# Tuning a minibinder against an AraC-family regulator

The target, an AraC-family transcriptional regulator from Lachnospiraceae (possibly just one domain of it): MEFDYQNAEFLGSRYSDVTRNVMGHRHKHYELNFMTRGKTKMRLNESVFEYESYDFILIPPMVTHLLYESKYATFDNYVIWFGMKDQHPFTDKIIKLHDYDGEVQFLCSQIYKTYMASGMEKAELINLYLKAVLYHMRDGVILNTRRQLDDTHDLTEQVLKYISENIFRQRLSVKAVADRFSISPEHLSRKFKKDTGENLIQYMNELRIAEAKRLLESQNLTIKEISAGLFYTDPFYFSKSFKKLTGCSPSEYRKKNIK

The starting minibinder, 87 residues long: MRRASIDADRFEELLREFGVDVGNLEPLGVEFIRMEFEGELDYYVELRFRDLDDGTIVSVQGQIEADPDMSLDEVLRAFLREVREEQ

Computed backbone of the complex, before any changes:
């Protein structure tokens, strides 16, 4: 029953072009707000939070809201109002999400542009776009709830991304990664293992050995140079790790795979 | 259609008629969006002003329930009454 969007009905839309709003307001219809450009604070009843480009929010009926508390804040947003037919509420919760792939931005733009071009003449099409946005909100709530219950999930994804971006550019230790995220190396190692099923040091070595394979397939670098370029302290350790993970020495691998 | 407006001159007249003092704000107009849902009529109302101190555009926004036979002037009057009562 909650997050059932089938009874949603579009009522109206605008695109914000004001320099500043001076008062908060509330109303009996749902409001969907999508920030296309800018950054400001949003007040919802008595709470204040950050609101920036590609954030979007569902405001249930009668929640007092104001996007702007500063005389000079500038931003652009889509505003979309809708009702829920037959007393089937969508939710009573304020929902704030971020649009990572631009799908919600696109749908909000189509709602607004179709409304401006055709008014309510194309209400059926506008309602299909609206329901698609609400579908994305339901999915985003499920994902966001999962992240809140497993707060370590976001950290581990950030760690994986950080490692992938830096491991070939600098000497990257478990301690350096832990320091970047303000946690102990022991905490990071346990959390990484819990979330991914892999040992962190092993994972980092697997990345280095995969790159070593690629470098070995060319004739541009000696094995010693490859070892040093991947930040191994000596070539013997590199060769031992390579053989353990691949089943053969770097030299043997090069002979097999040079073309 | 569903969108309508009151121009700056008429907005200024209605502010005087209703006894609303806007200080150093220059009335620019009112925008309306008519919304019908399950037999009830509501308007989105946006009052627009120029702040004469710095030239910026200032707005006061909200929604108000209306009867189908109300004129836009009457809708504006009802909206202004509600804005005052919330202060």
């Amino acid at each position: 029953m909650e997050f059932d969007y089938q009874n949603a009905e579009f009522l109206g839309s605008r695109y914000s072009d004001v320099t500043r709003n001076v008062m908060g307001h509330r109303h009996k219809h749902y409001e969907l707000n999508f920030m296309t450009r800018g950054k400001t604070k949003m007040r919802l009843n008595e709470s204040v939070f950050e609101y920036e480009s590609y954030d979007f929010i569902l405001i249930p009926p009668m929640v007092t809201h104001l996007l702007y508390e500063s005389k000079y804040a500038t931003f652009d947003n889509y505003v979309i109002w809708f009702g829920m037919k037959d007393q089937h509420p969508f939710t009573d919760k304020i929902i704030k999400l971020h649009d990572y792939d631009g799908e919600v931005q696109f749908l909000c733009s189509q709602i607004y542009k179709t409304y401006m071009a055709s008014g309510m003449e194309k209400a059926e099409l506008i309602n299909l776009y609206l329901k698609a946005v609400l579908y994305h909100m339901r999915d985003g709530v499920i994902l966001n709830t999962r992240r809140q219950l497993d707060d370590t999930h976001d950290l581990t994804e950030q760690v994986l991304k950080y490692i992938s971006e830096n491991i070939f550019r600098q000497r990257l230790s478990v301690k350096a990664v832990a320091d970047r995220f303000s946690i102990s190396p022991e905490h990071l190692s346990r959390k990484f293992k819990k979330d991914t099923g892999e040992n962190l040091i092993q994972y980092m070595n697997e990345l280095r050995i995969a790159e070593a394979k690629r470098l070995l397939e060319s004739q541009n670098l000696t094995i010693k140079e490859i070892s040093a370029g991947l930040f191994y302290t000596d070539p013997f350790y590199f060769s031992k790790s390579f053989k353990k993970l691949t089943g053969c020495s770097p030299s043997e691998y090069r002979k097999k795979n040079i073309k | 259609m569903r969108r309508a407006s009151i121009d700056a001159d008429r907005f200024e007249e209605l502010l005087r008629e209703f006894g609303v003092d806007v200080g150093n704000l220059e009335p620019l107009g009112v925008e309306f969006i008519r919304m019908e849902f399950e037999g009830e009529l509501d308007y989105y109302v946006e009052l627009r002003f120029r702040d004469l101190d710095d030239g910026t555009i200032v707005s006061v926004q909200g929604q108000i329930e209306a009867d189908p036979d109300m004129s836009l002037d009457e809708v504006l009057r009802a909206f202004l009454r509600e804005v005052r009562e919330e202060q």

The binder begins with its sheet against the target. One strand pairs with the target's backbone around Arg20 and Val22, while neighboring strands cover target Leu11 and Trp81 and meet the positive charges of Arg14 and Lys28. The binder's N-terminus reaches Met116 and Met120 in the target's helices.

Every structure and binding effect here is a computational prediction, not a measurement. Each trial makes its changes to the baseline, the best design so far.

## Trial 1: Met1→Ile/Glu38→Lys

Problem: How does the Met1→Ile/Glu38→Lys variant fare against the baseline?

Solution: It is predicted to fare about equally. Binder position 1 makes no lasting contact either way. In a binder loop, Glu38 hydrogen-bonds to the backbone of target Asp86 but sits near its negative charge. Lysine removes that repulsion and adds backbone bonds to target Met84 and Lys85, yet no net gain appears. The baseline stays.

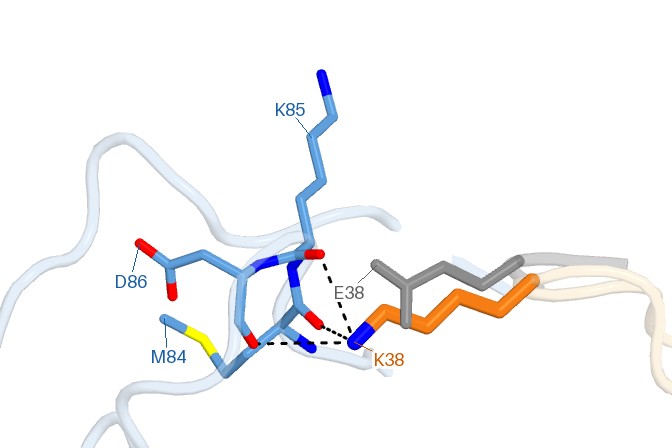
Glu38→Lys beside target Met84, Lys85 and Asp86, with the old side chain gray, the new one orange and target residues blue. The close-ups each come from a single predicted structure, whose polar contacts are dashed; only those that persist from model to model count as bonds in the text.

## Trial 2: Glu40→Asp/Glu65→Met

Problem: How does Glu40→Asp/Glu65→Met change affinity for the target?

Solution: Predicted affinity stays about level. Aspartate is a carbon shorter than glutamate but still forms the salt bridge from the binder's third strand to target Lys28. Position 65, on the fourth strand, only grazes that lysine before and after. Neither change is kept.

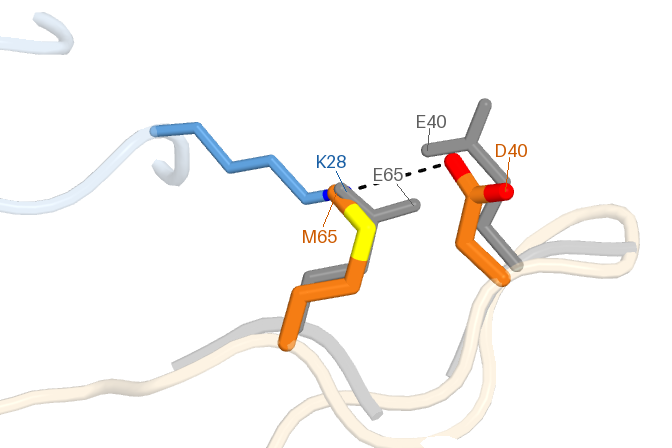
Glu40→Asp/Glu65→Met near target Lys28.

## Trial 3: Met1→Gln/Phe37→Gln

Problem: Is Met1→Gln/Phe37→Gln an upgrade?

Solution: No, it is a predicted sidegrade, so the baseline holds. Position 1 again stays clear of the target. Phe37, on the binder's second strand, lies against target Glu9, Leu11, His29 and Gly83 through Lys85. Glutamine gives up His29, Met84 and Lys85 but hydrogen-bonds to Glu9, which may offset the lost packing.

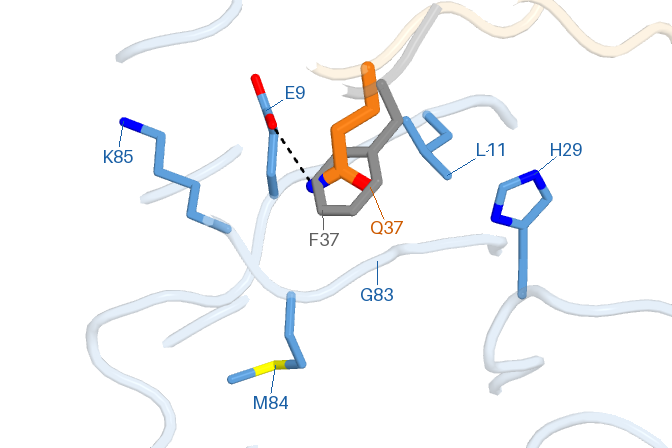
Phe37→Gln among target Glu9, Leu11, His29, Gly83, Met84 and Lys85.

## Trial 4: Ser59→Ala/Gln61→Asn

Problem: Is the interaction likely to be reinforced by Ser59→Ala/Gln61→Asn?

Solution: No, it is predicted to stay much as it is. Both residues lie on the binder's fourth strand. Ala59 keeps the backbone bond to target Arg20 but loses the bonds to Asn21 and Val22. Asn61 still hydrogen-bonds to target Asn21, though it no longer rests on His25. These contacts seem dispensable here, and the baseline is unchanged.

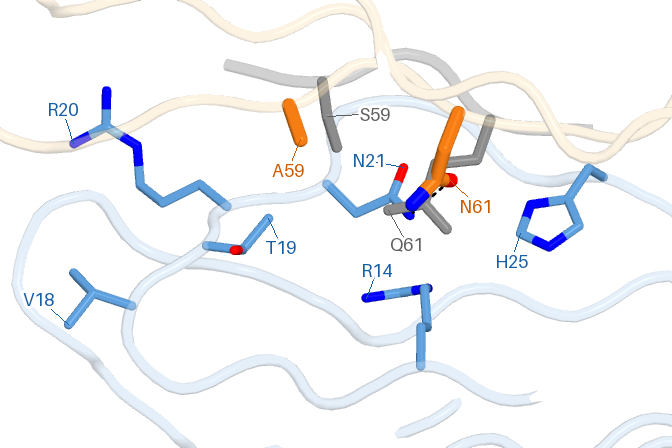
Ser59→Ala/Gln61→Asn with target Arg14, Val18 through Asn21, and His25.

## Trial 5: Arg3→Lys/Gly62→Tyr

Problem: With Arg3→Lys/Gly62→Tyr, would the binder hold the target more firmly?

Solution: No, far less firmly by prediction, and the pair is dropped. In the baseline, binder Arg3 leans on target Met116, and Gly62 in the fourth strand just brushes target His25. The variant yields no reliable model of the complex. A large ring may not fit where glycine was, though the lysine cannot be cleared of blame.

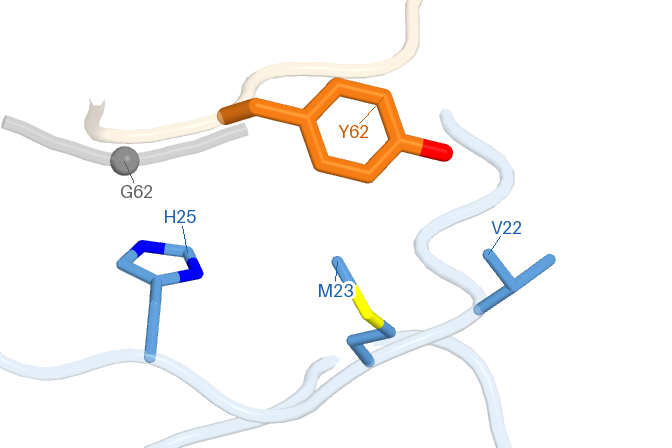
Gly62→Tyr near target Val22, Met23 and His25.

## Trial 6: Met35→Leu/Val60→Ile

Problem: How does Met35→Leu/Val60→Ile compare with the baseline?

Solution: It is predicted to fare better. Leu35, on the binder's second strand, covers target Leu11 and Trp81 as methionine does, but with a less flexible side chain. On the fourth strand, the slightly larger Ile60 keeps target Met23 and adds Val22. A snugger hydrophobic fit at either spot could explain the gain. Both changes enter the baseline.

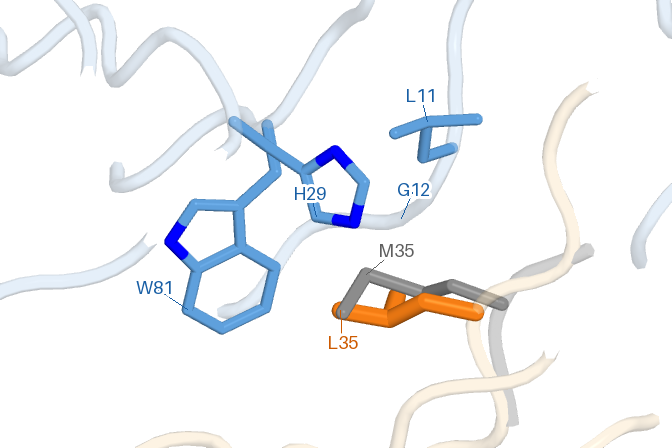
Met35→Leu beside target Leu11, Gly12, His29 and Trp81.

## Trial 7: Gln63→Glu/Val83→Ala

Problem: What does Gln63→Glu/Val83→Ala do to affinity?

Solution: It lowers predicted affinity sharply, and is rejected. Glu63, on the fourth strand, retains glutamine's contact with target His27 and gains hydrogen bonds to His29 and Trp81. In the binder's second helix, Val83 has no consistent target contact in this baseline, and alanine only skims Met23. Elsewhere, binder Phe37 leaves target His29 and Val58 leaves Val22, but the contacts do not clearly explain so large a fall.

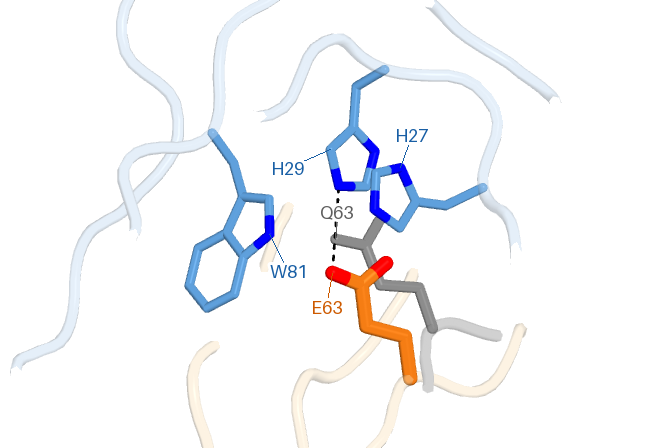
Gln63→Glu with target His27, His29 and Trp81.

## Trial 8: Gln63→Ala/Glu65→Val

Problem: Does Gln63→Ala/Glu65→Val count as an upgrade?

Solution: No, it is a predicted downgrade. Ala63 hardly reaches target His27, which glutamine lies against, and Val65 loses a faint contact with target Lys28. Since position 65 tolerates methionine in trial 2, the loss at 63 is the likelier cause, though it is not isolated. The baseline stands.

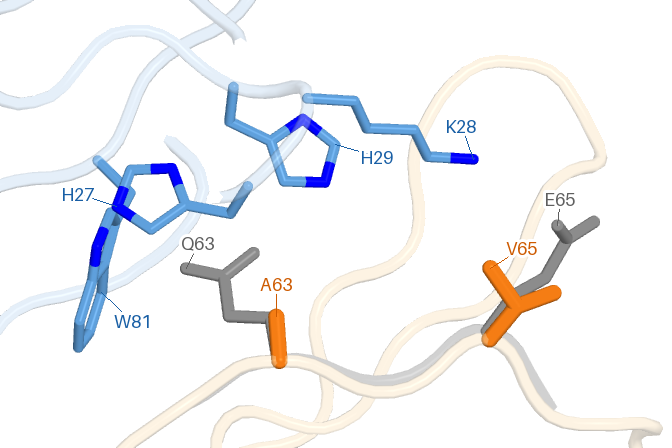
Gln63→Ala/Glu65→Val near target His27, Lys28, His29 and Trp81.

## Trial 9: Leu35→Ala/Gln61→Asn

Problem: Is Leu35→Ala/Gln61→Asn likely to reinforce the interaction?

Solution: No, it is predicted to undermine it badly. Ala35 loses target Trp81 and scarcely meets Leu11, while Asn61 keeps the hydrogen bond to target Asn21 and adds one to His25. Asn61 is also part of the harmless pair in trial 4, so suspicion falls on alanine leaving the hydrophobic patch uncovered. Neither change survives.

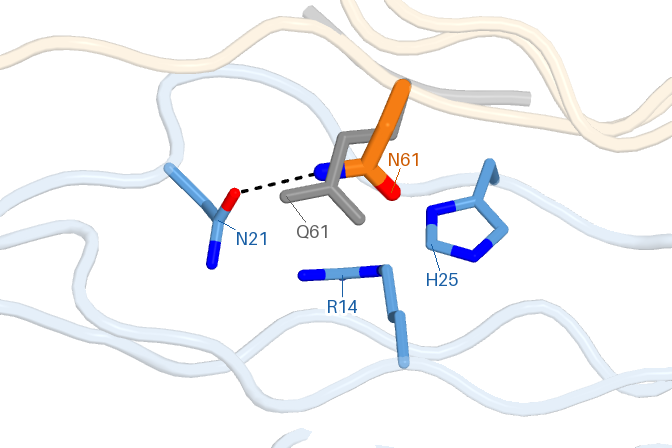
Gln61→Asn with target Arg14, Asn21 and His25.

## Trial 10: Leu35→Asn/Gln63→Ser

Problem: Would Leu35→Asn/Gln63→Ser give the binder a firmer hold?

Solution: No, the predicted hold is far weaker, and no trustworthy bound structure emerges. Asparagine is near leucine in size, but its polar amide is a poor match for target Leu11 and Trp81. Serine may also be too short to replace Gln63 against target His27. Either could contribute, and both are discarded.

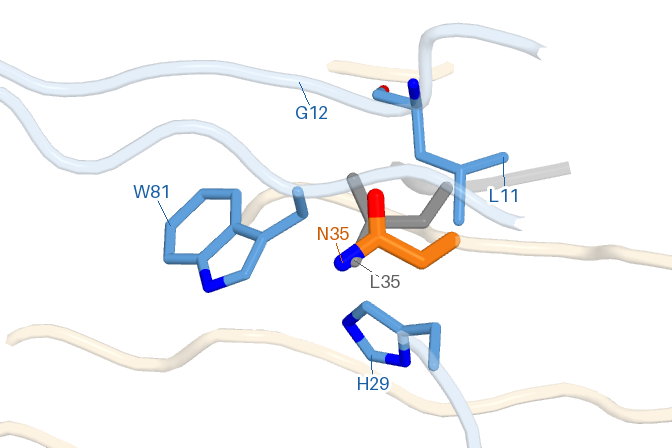
Leu35→Asn beside target Leu11, Gly12, His29 and Trp81.

## Trial 11: Tyr44→Phe/Gln61→Glu

Problem: How does the Tyr44→Phe/Gln61→Glu variant fare?

Solution: Better than the baseline, the prediction says. Phe44, on the third strand, gives up tyrosine's hydrogen bond to target Arg14 but keeps its ring against Arg14 and Trp81. Where Gln61 hydrogen-bonds to target Asn21, Glu61 forms a salt bridge with Arg14, touches Val22 and pairs backbone to backbone with Asn21 and Met23.

The arginine thus trades a neutral partner for a charged one, a plausible source of the gain, although neither change is tested alone. Both are carried forward.

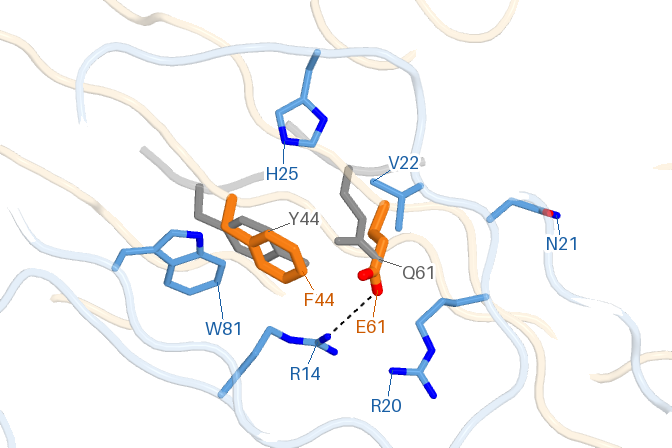
Tyr44→Phe/Gln61→Glu among target Arg14, Arg20, Asn21, Val22, His25 and Trp81.

## Trial 12: Leu35→Asp/Arg48→Trp

Problem: How does Leu35→Asp/Arg48→Trp affect affinity?

Solution: Predicted affinity drops steeply, with no dependable model of the complex. In this baseline, binder Leu35 nestles against target Leu11, His29 and Trp81, where burying a negative charge would probably be costly. Arg48, on the third strand, only brushes target Val18, and the effect of a bulky tryptophan there cannot be separated out. The pair is set aside.

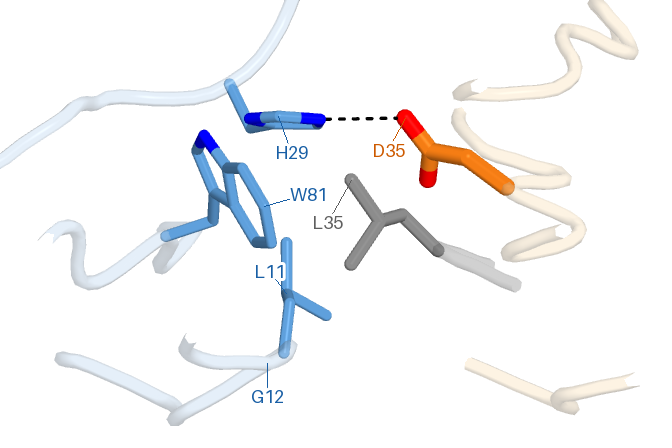
Leu35→Asp beside target Leu11, Gly12, His29 and Trp81.

## Trial 13: Ser59→His/Gln63→His

Problem: Is Ser59→His/Gln63→His an upgrade?

Solution: No, a downgrade by prediction. His59 touches target Val18 but loses the backbone bonds that Ser59 now makes with Thr19 and Asn21, perhaps because its ring crowds the paired strands. His63 keeps target His27 and reaches Trp81, but gives up glutamine's contact with His25 and its hydrogen bond to His29. Binder Ile60 also slips off target Met23. The baseline is retained.

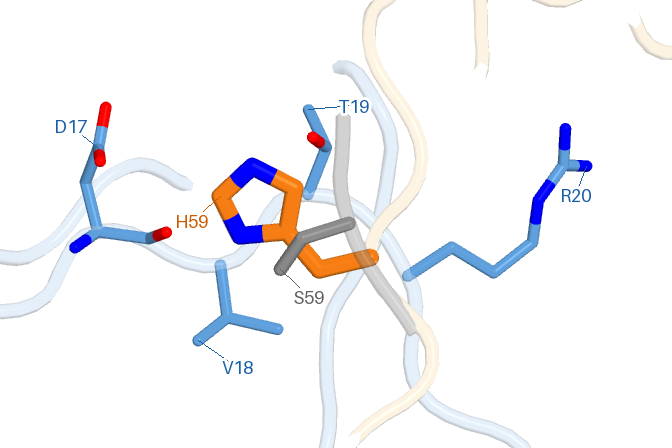
Ser59→His along target Asp17, Val18, Thr19 and Arg20.

## Trial 14: Arg2→Asn/Glu86→Ala

Problem: Is the interaction likely to be reinforced by Arg2→Asn/Glu86→Ala?

Solution: Yes, it is predicted to be reinforced. In the binder's N-terminal loop, Arg2 simply rests on target Met120. Asn2 keeps that contact, settles against target Tyr115, and hydrogen-bonds to both Tyr115 and the backbone of Leu11. In the binder's second helix, Ala86 loses most of glutamate's contact with target Met23. The short amide anchoring the terminus is the more visible explanation, but the pair shares the credit and joins the baseline.

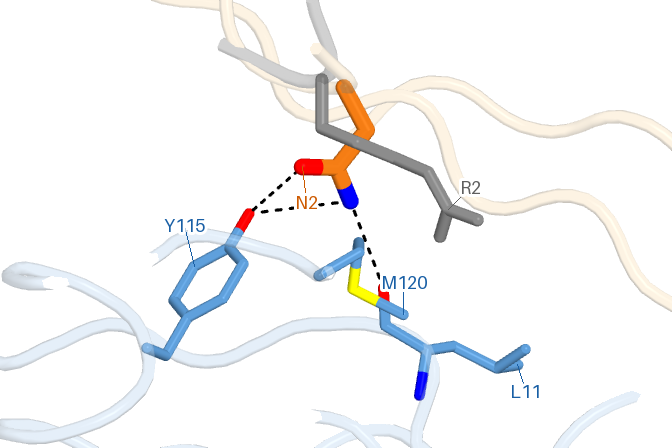
Arg2→Asn with target Leu11, Tyr115 and Met120.

## Trial 15: Glu40→Tyr/Ser59→Ala

Problem: With Glu40→Tyr/Ser59→Ala, would the binder grip more firmly?

Solution: No, it is expected to grip about as firmly as before. Tyr40 loses the salt bridge to target Lys28 but still lies against that side chain, suggesting the charge pair is optional. Ala59 preserves the backbone bonds to target Thr19 and Asn21, which need no serine hydroxyl. The baseline stays.

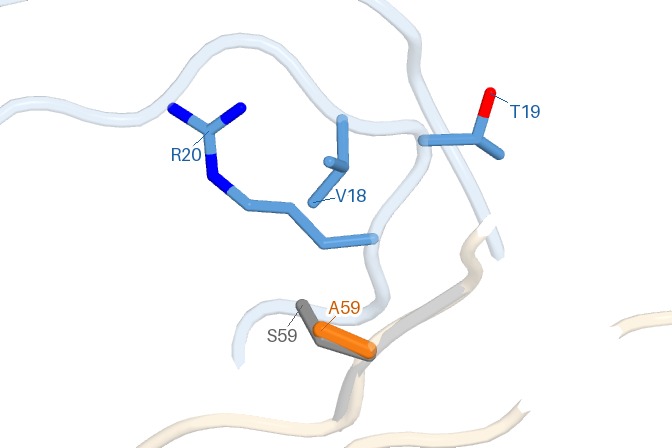
Ser59→Ala along target Val18, Thr19 and Arg20.

## Trial 16: Glu40→Tyr/Asp42→Asn

Problem: How does Glu40→Tyr/Asp42→Asn fare against the baseline?

Solution: About equally, by prediction. Tyr40 again forfeits the salt bridge, this time lying against target Lys28 and His29 and hydrogen-bonding to His29 and the Lys28 backbone. Nearby on the third strand, Asn42 touches His29 just as aspartate does. The new contacts may simply balance the lost charge pair, and neither change is adopted.

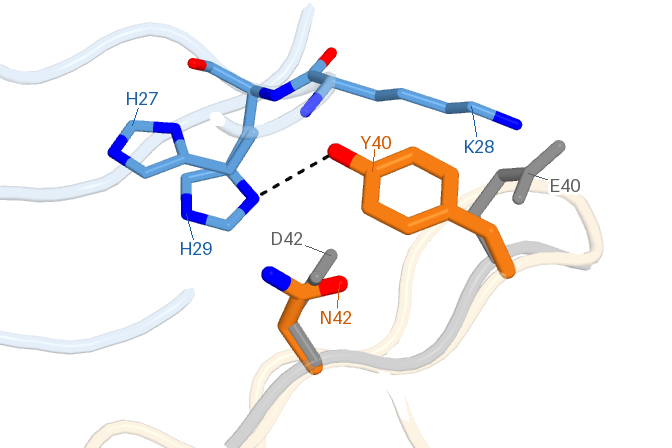
Glu40→Tyr/Asp42→Asn near target His27, Lys28 and His29.

## The final design

The best design is the one from trial 14: MNRASIDADRFEELLREFGVDVGNLEPLGVEFIRLEFEGELDYFVELRFRDLDDGTIVSIEGQIEADPDMSLDEVLRAFLREVREAQ

It carries Arg2→Asn/Met35→Leu/Tyr44→Phe/Val60→Ile/Gln61→Glu/Glu86→Ala. It is predicted to bind far better than the starting design, and its interface is modelled with confidence.

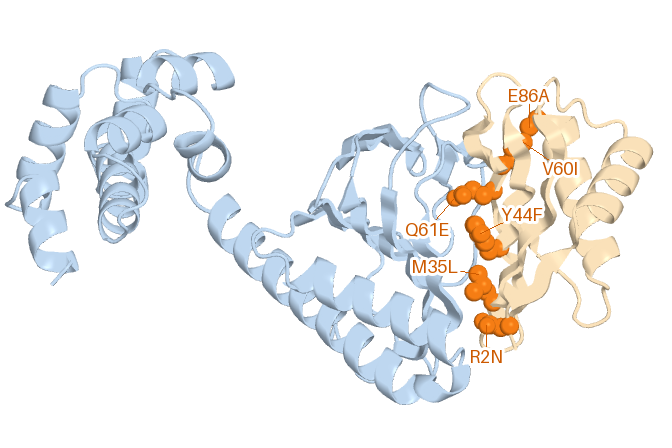
The whole final complex, with the target pale blue, the binder pale orange and side chains that differ from the start as orange spheres.

## What this target wants from a binder

The predictions favor hydrophobic cover for target Leu11 and Trp81, supplied by binder Ile33, Leu35, Phe37 and Phe44. Position 35 looks especially demanding: leucine or methionine suits it, while every pair placing alanine, asparagine or aspartate there fares far worse.

They also favor acidic partners for target Arg14, from binder Glu46 and Glu61, and a fourth strand that pairs with the target's backbone from Thr19 to Met23. That strand does best with a small residue at 59, isoleucine at 60 against target Met23, and glutamine at 63 among the target's histidines. At the N-terminus, Asn2 and Arg3 provide a further hold on target Tyr115, Met116 and Met120.

Binder positions 1, 37, 38, 40, 42 and 65 accept at least some substitutions with little predicted effect. The predictions argue against small or polar residues at 35, bulky rings at 59 or 62, and replacing Gln63, though each of these warnings rests on changes made in pairs.